Researcher: The target is a 4Fe-4S dicluster domain protein from Archaea: MVTGVDDVGLENCIYCGACFRYCSLNAYKELDGMELKALVAAVARIARRGFRPEKDMQVKELLDRCTLQGDCDRVCPAMVRPFLRNKAAKKKIEEAGVCD

The starting nanobody, numbered sequentially, is: QVQLVESGGRLVQTGGSLRLSCAASGDTLYNYNMGWFRQAPGKEREFVAAIMWYDGITYYADSVAGRFTISRDNAKNTVALQMNSLKPEDTAIYYCAASDVTKPHYLIPYWGQGTQVTVSS

In silico complex, binder last:
């Protein structure tokens, strides 16, 4: 059973946004530093606590840009695995029954 | 393939300063994110500081922000950690780590052997 991001070693995440800032697809280049930090926090919360359709749709739209390439793991300053966080958050969104 | 060797760890008094160095061999550090981590007895390894390959932007754990400074010297192929205002809570084995941004994401970062820092009251 997947118990959330703690099982994948993200306890040491410093919520800095580097994982999105240095995305090799440049999928998030229009976001500033504060927006990137907020995105990390929101995706991490979804990964741990689940998806809230009335609050998280903008986060879902941003997360949908991630194609799970894994570049984020290579650029993570804390050397944790944001790839696994994104994957877990996408799974939580799927488990919430897909908000159309 | 890069090998990392930390140096500079020793016993210091509370309020003191210490500079750690991490020397790399086997590859240049140009494409590496470099970091310092630490592990106290009975605790999990924790992030201390990092410096990005591309733009040199630095990141710090909240517990050390304002007291520690990470820097890199590409000509010497080294990374340093200047530690000021040391506290007993900073006592740990300090590890240098390198992540090659050109390699597949599933590869484990390279780690040094560690250097012991002990801060006495």
């Amino acid at each position: 059973m997947v118990t959330g991001v703690d099982d994948v070693g993200l306890e040491n995440c410093i919520y800095c946004g580097a994982c999105f800032r240095y995305c090799s697809l440049n999928a998030y280049k229009e976001l500033d530093g504060m927006e990137l930090k907020a995105l990390v926090a929101a995706v991490a919360r979804i990964a741990r606590r689940g998806f809230r359709p009335e609050k998280d749709m903008q986060v879902k739209e941003l997360l949908d840009r991630c194609t799970l390439q894994g570049d984020c793991d290579r650029v993570c300053p804390a050397m944790v695995r944001p790839f696994l966080r994104n994957k877990a958050a996408k799974k939580k969104i799927e488990e919430a029954g897909v908000c159309d | 393939q890069v090998q990392l060797v930390e140096s500079g760890g020793r016993l210091v008094q509370t309020g003191g300063s210490l500079r750690l160095s991490c020397a790399a061999s086997g590859d240049t550090l140009y494409n590496y994110n470099m970091g310092w981590f630490r592990q106290a007895p009975g605790k999990e390894r924790e992030f201390v500081a990092a410096i990005m390959w591309y733009d040199g932007i630095t990141y710090y754990a909240d517990s050390v922000a304002g007291r520690f400074t990470i820097s890199r010297d590409n000509a010497k192929n080294t990374v340093a950690l200047q530690m000021n205002s040391l506290k007993p809570e900073d006592t740990a084995i300090y590890y240098c780590a390198a992540s090659d941004v050109t390699k597949p994401h599933y590869l484990i970062p390279y780690w040094g052997q560690g250097t012991q820092v002990t801060v006495s009251s």

Modeller: All structures and binding effects here are computed predictions, and experiments might show otherwise.

Researcher: What does Trp53Phe + Pro104Lys do to the nanobody?

Modeller: This mutant is expected to be a weaker binder than the starting template. Trp53 in CDR2 rests against target Tyr22 and Val75, while Pro104 in CDR3 grazes target Arg74. The mutant has no reliable placement, so its contacts cannot explain the decline.

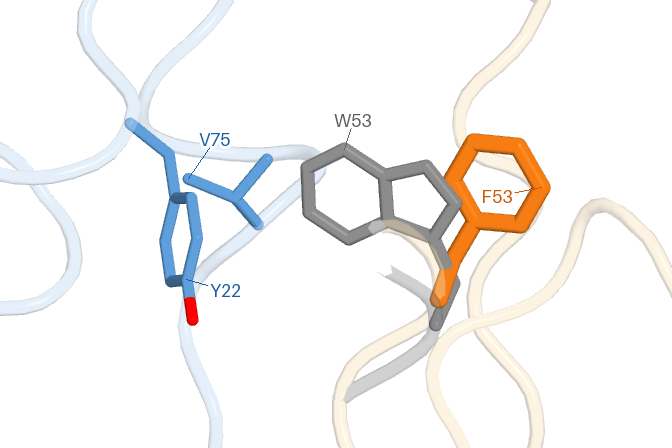
Trp53Phe beside target Tyr22 and Val75, with the old side chain gray, the new one orange and target residues blue. Throughout, dashed lines are the polar contacts of just the one model drawn; a bond that most other predictions lack is treated as absent in the text.

Researcher: And Asn33Phe + Asp55Asn + Ala97Met + Thr102Arg?

Modeller: A much weaker binder is expected. In the template, Asn33 in CDR1 hydrogen-bonds to the target's Arg74 backbone, Asp55 bonds to its Tyr22, and Ala97 meets its Met79. Larger side chains might crowd this area, but the mutant's position is uncertain.

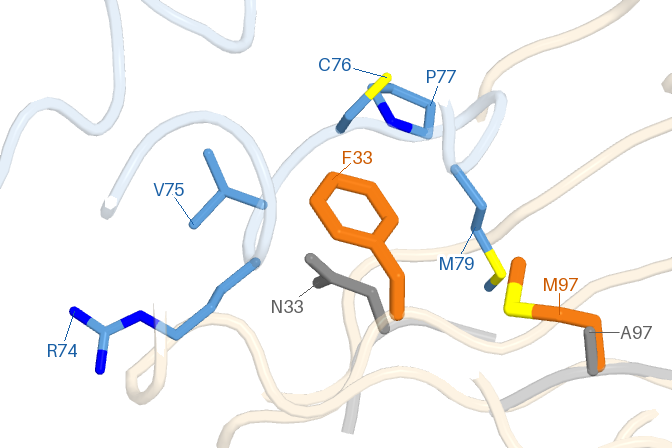
Asn33Phe and Ala97Met, laid onto the template's pose, near target Arg74 to Pro77 and Met79.

Researcher: What about Asn33Thr + Met52Trp + Ser99Asn + Lys103Arg?

Modeller: It is expected to bind far more weakly, and no dependable pose emerges. The edits alter three hydrogen-bond partners of target Arg74, along with Met52, which lies against target Tyr22 and Val75. Their effects cannot be separated.

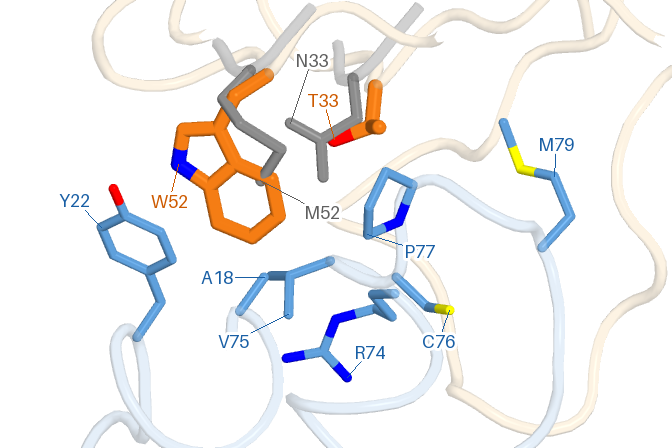
Met52Trp and Asn33Thr among target Ala18, Tyr22, Arg74 to Pro77 and Met79.

Researcher: How does Asn33Thr + Ser99Trp + Thr102Ser + Lys103Arg fare?

Modeller: We expect a much weaker binder. Ser99 fits beside target Met79 and bonds to the target's Arg74 backbone. Tryptophan may be too bulky there, though without a trustworthy pose that is conjecture.

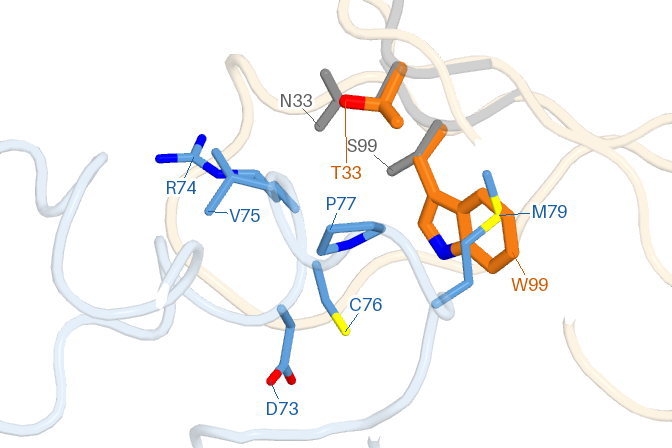
Ser99Trp and Asn33Thr, laid onto the template's pose, near target Asp73 to Pro77 and Met79.

Researcher: What happens with Lys103Gly + Pro104Lys?

Modeller: The pair is expected to make a weaker binder. Position 103 loses its backbone hydrogen bond to target Arg74, and Lys104 only brushes that residue. Binder His105 also leaves target Gly70 and Phe83, suggesting the loop shifts without finding replacement contacts.

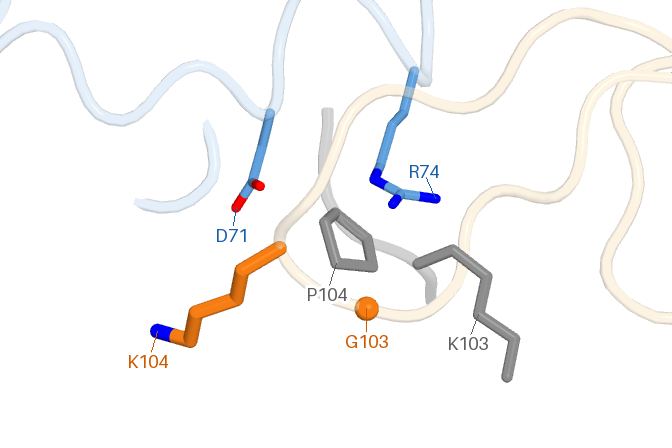
Lys103Gly and Pro104Lys near target Asp71 and Arg74.

Researcher: And Asn33Thr + Ser99Asn + Lys103Gly + His105Gly?

Modeller: This one is expected to be a stronger binder, and it becomes the template. Positions 33, 101 and 103 give up hydrogen bonds to target Arg74, but the backbones of Asp100, Thr102 and Gly105 gain them. Asn99 now bonds to the target's Asp73 backbone, and Val101 settles against its Val75.

Glycine permits backbone angles other residues disfavor, which may let CDR3 wrap around target Arg74. Three of these edits also appear in mutants predicted to be weaker, so context matters.

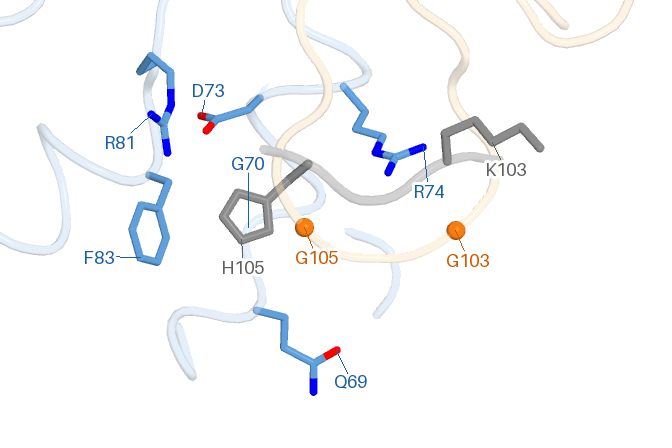
His105Gly and Lys103Gly near target Gln69, Gly70, Asp73, Arg74, Arg81 and Phe83.

Researcher: What follows from Tyr54Arg + Asp55Gly + Ile57Pro + Pro104Lys?

Modeller: A stronger binder is expected, and all four edits join the template. The bond from Asp55 to target Tyr22 disappears, while positions 54 and 57 contribute little contact before or after. Lys104 keeps proline's backbone bond to target Arg74, and Gly105 adds one to target Asp71. Replacing proline may help this version of the loop settle, although no edit is isolated.

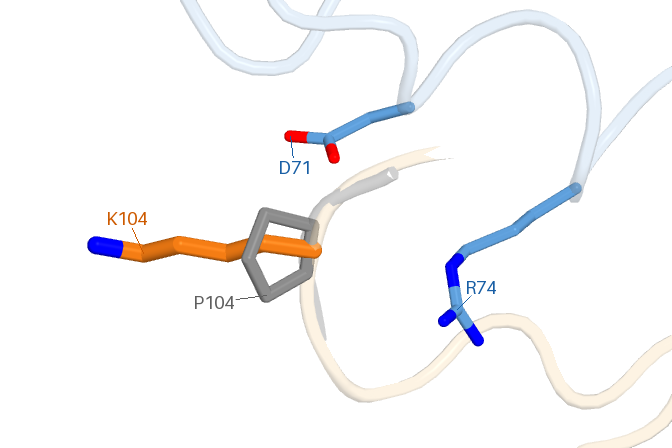
Pro104Lys beside target Asp71 and Arg74.

Researcher: How about Trp53Phe + Pro57Arg + Ala98Leu + Gly105Ala?

Modeller: Expected binding is much weaker, with no credible placement on the target. The template's Gly105 bonds through its backbone to target Asp71 and Arg74. Even a methyl group might disturb that turn, but the other edits could also be responsible.

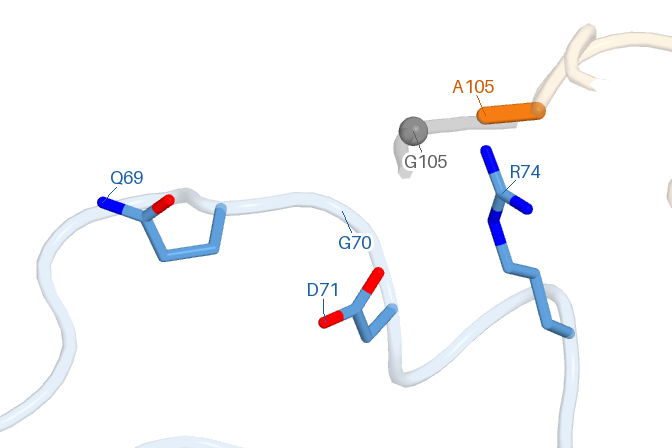
Gly105Ala near target Gln69, Gly70, Asp71 and Arg74.

Researcher: And Gly35Phe + Ala97Gln + Asp100Glu + Gly103Leu?

Modeller: That is expected to be a far weaker binder. Every edit adds bulk, at 35 and 97 near target Met79, and at 100 and 103 near target Arg74. Crowding is plausible, but the pose is too uncertain to show it.

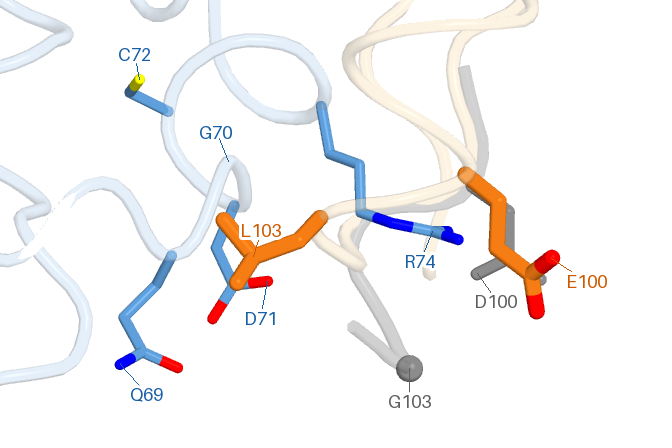
Gly103Leu and Asp100Glu, laid onto the template's pose, near target Gln69 to Cys72 and Arg74.

Researcher: What does Gly105Arg + Tyr106Leu give?

Modeller: It gives what is expected to be a weaker binder. Arg105 lacks glycine's two backbone bonds, and Leu106 loses the tyrosine's contact with target Asp73 and Arg81. Binder Asp100 and Lys104 also release target Arg74, although Gly103 gains a bond to it.

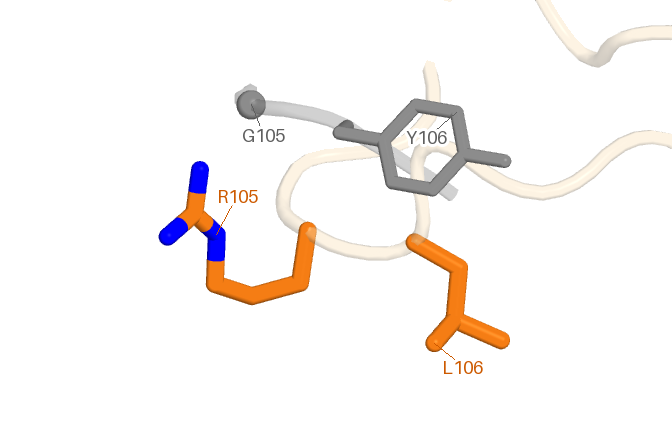
Tyr106Leu and Gly105Arg, with the old binder laid onto the new pose and no target residue close enough to draw.

Researcher: What about Trp53Phe + Thr102Ser?

Modeller: The mutant is expected to be a stronger binder, so both edits enter the template. Phe53 covers target Tyr22 and Val75 as tryptophan does. Ser102 makes a backbone bond to target Arg74, where the template's Thr102 has no persistent contact.

Binder Thr33 gains contact with target Pro77, Met52 with target Ala18, and Asn99 bonds to the target's Cys76 backbone, while Phe47 leaves target Pro77. The smaller side chains may allow closer seating. Both appear in earlier mutants predicted to be weaker, so neither guarantees a gain.

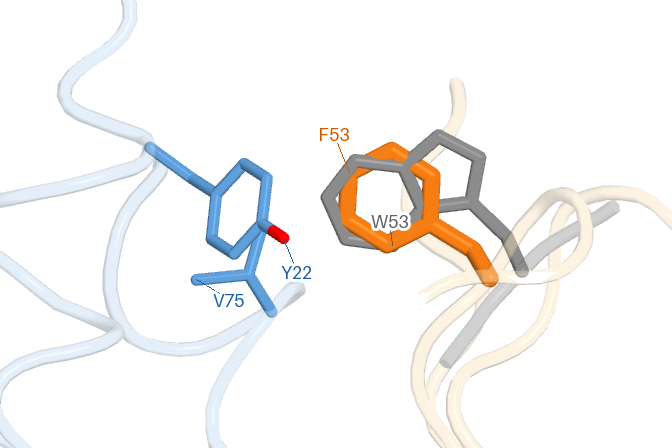
Trp53Phe against target Tyr22 and Val75.

Researcher: And Tyr59Asn + Ala98Ser + Gly103Gln + Leu107Arg?

Modeller: A far weaker binder is the expectation. Tyr59 spans target Ile14, Cys16 and Pro77 and hydrogen-bonds to target Arg21, whereas Asn59 retains only the Ile14 contact. Arg107 loses leucine's contact with target Arg74, perhaps through charge repulsion. Gln103 gains a backbone bond to that arginine, but Lys104 loses one.

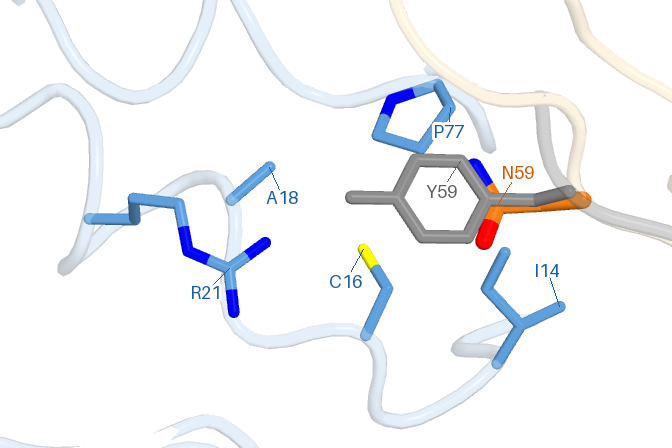
Tyr59Asn near target Ile14, Cys16, Ala18, Arg21 and Pro77.

Researcher: How does Met34Val + Asn99His + Ser102Tyr + Lys104Ile compare?

Modeller: It is expected to be a much weaker binder. His99 keeps the bond to target Asp73 but misses target Cys76. Positions 100, 102 and 104 lose their backbone bonds to target Arg74, and only Gly103 gains one. The new side chains may distort the loop.

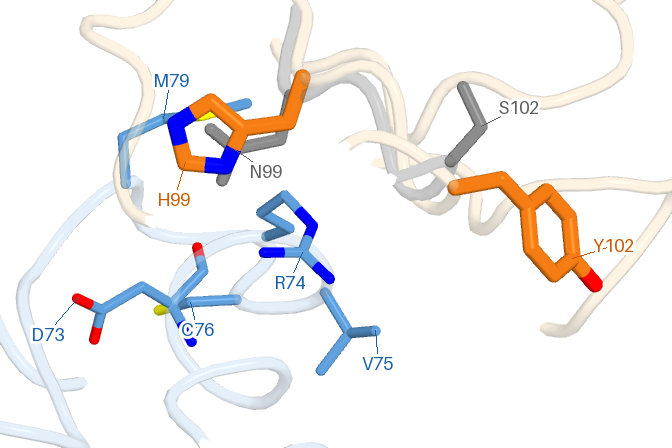
Asn99His and Ser102Tyr near target Asp73 to Cys76 and Met79.

Researcher: What about Asp100Ala + Gly105Ser + Tyr106Ile + Pro109Ala?

Modeller: Here we expect far weaker binding. Positions 100 and 105 lose their backbone bonds, Ile106 lacks tyrosine's hold on target Asp73 and Arg81, and Ala109 leaves target Met79. Binder Phe53 also loses target Tyr22, so the disturbance seems to spread beyond CDR3.

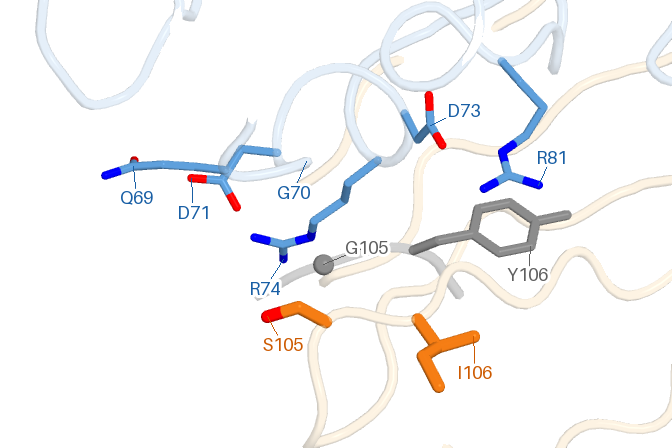
Gly105Ser and Tyr106Ile near target Gln69 to Asp71, Asp73, Arg74 and Arg81.

Researcher: And Met52Gln + Val101Phe + Gly105Ala + Tyr106Arg?

Modeller: This combination is expected to be a much weaker binder. Polar Gln52 bonds to the target's Val75 backbone and still meets its Tyr22, but loses methionine's nonpolar contacts with target Ala18 and Pro77. Phe101 keeps target Val75. Ala105 and Arg106 largely disengage, and binder positions 99, 100 and 104 each lose a hydrogen bond.

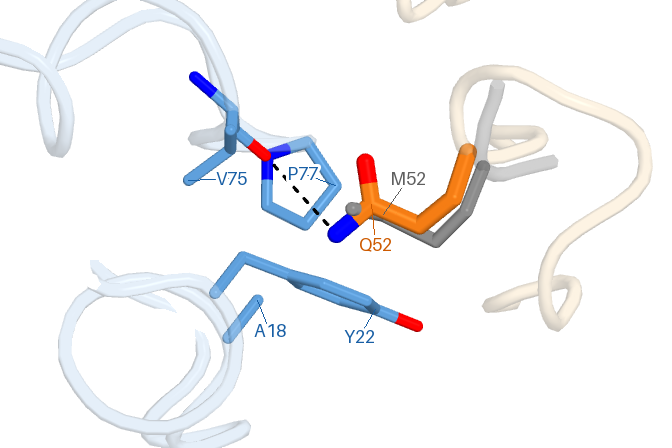
Met52Gln among target Ala18, Tyr22, Val75 and Pro77.

Researcher: What does Phe53Trp + Ser102Thr + Lys104Pro + Gly105His do?

Modeller: These reversions are expected to yield a weaker binder. Trp53 holds the same partners, and His105 returns to target Gly70 and Phe83. However, positions 100, 102, 104 and 105 all lose backbone bonds to target Arg74, which the histidine's contacts apparently cannot offset.

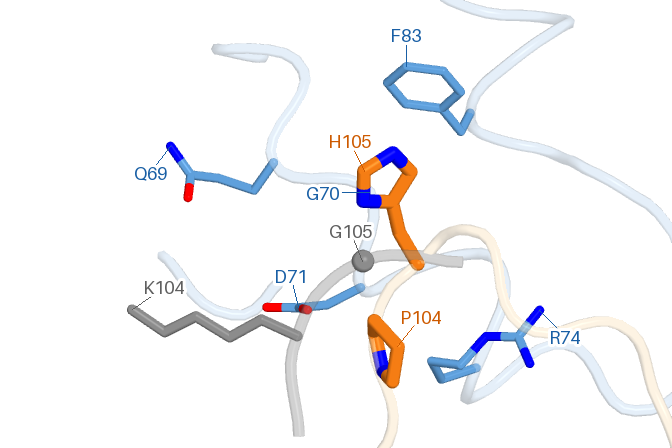
Gly105His and Lys104Pro near target Gln69 to Asp71, Arg74 and Phe83.

Researcher: How about Ala50Gly + Phe53Tyr + Tyr59Leu + Val101Ile?

Modeller: The expected result is a weaker binder. Gly50 nearly loses contact with target Pro77. Leu59 keeps target Cys16 and Pro77, but loses target Ile14 and cannot reproduce tyrosine's hydroxyl bond to target Arg21. Tyr53 and Ile101 preserve their contacts, so positions 50 and 59 are the likelier causes.

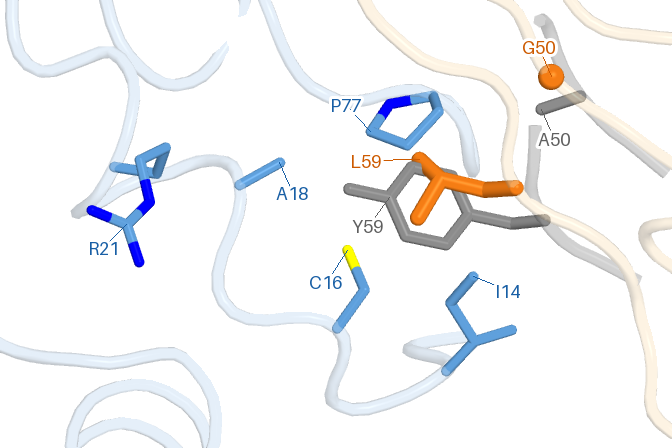
Tyr59Leu and Ala50Gly near target Ile14, Cys16, Ala18, Arg21 and Pro77.

Researcher: And Gly103Tyr + Tyr106Lys?

Modeller: It is expected to be a far weaker binder. Tyr103 gains a backbone bond to target Arg74, but Lys106 keeps neither of tyrosine's partners, target Asp73 and Arg81. Binder Asn99 and Asp100 each lose a bond, and framework Glu44 approaches the like-charged target Glu11.

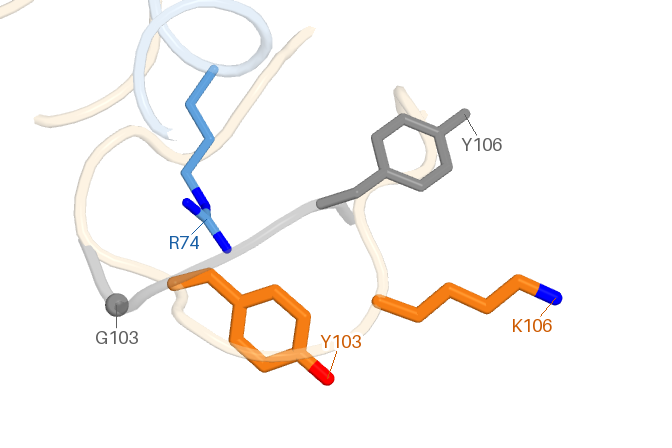
Tyr106Lys and Gly103Tyr near target Arg74, with the old binder laid onto the new pose.

Researcher: Which design comes out best overall?

Modeller: The template reached with Trp53Phe + Thr102Ser has a confidently modelled interface and is expected to be a much stronger binder than the start. Its sequence is: QVQLVESGGRLVQTGGSLRLSCAASGDTLYNYTMGWFRQAPGKEREFVAAIMFRGGPTYYADSVAGRFTISRDNAKNTVALQMNSLKPEDTAIYYCAANDVSGKGYLIPYWGQGTQVTVSS

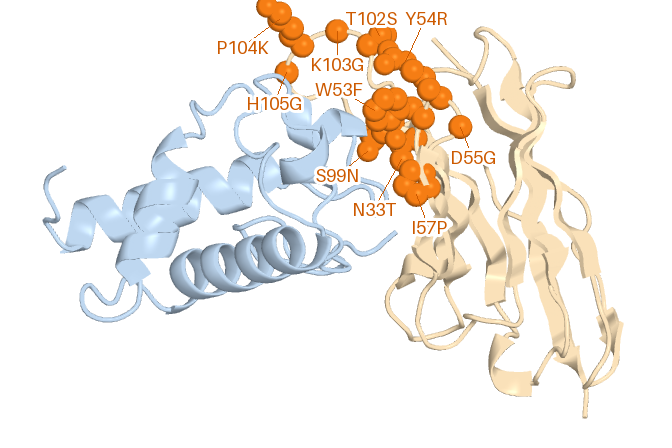
The final complex, with the target pale blue, the binder pale orange and side chains that differ from the start as orange spheres.

Researcher: What does this target want from a binder?

Modeller: The predictions favor a CDR3 that holds target Arg74 through backbone bonds from positions 100, 102, 104 and 105. That goes with serine at 102 and glycine at 103 and 105. Asn99 and Thr33 supply polar groups for the target's backbone, while Tyr106 lies against its Asp73 and Arg81.

They also favor nonpolar cover, with binder Met52 and Phe53 over target Tyr22 and Val75, Ala50 at target Pro77, and Phe37, Ala97, Pro109 and Trp111 around target Met79. Binder Tyr59 offers both a ring for the patch around target Ile14 and a hydroxyl for target Arg21.

The predictions argue against adding bulk near target Met79, replacing the glycines at 103 and 105, or giving up Tyr59 or Tyr106. These edits always come in groups, so the support for any single position is indirect.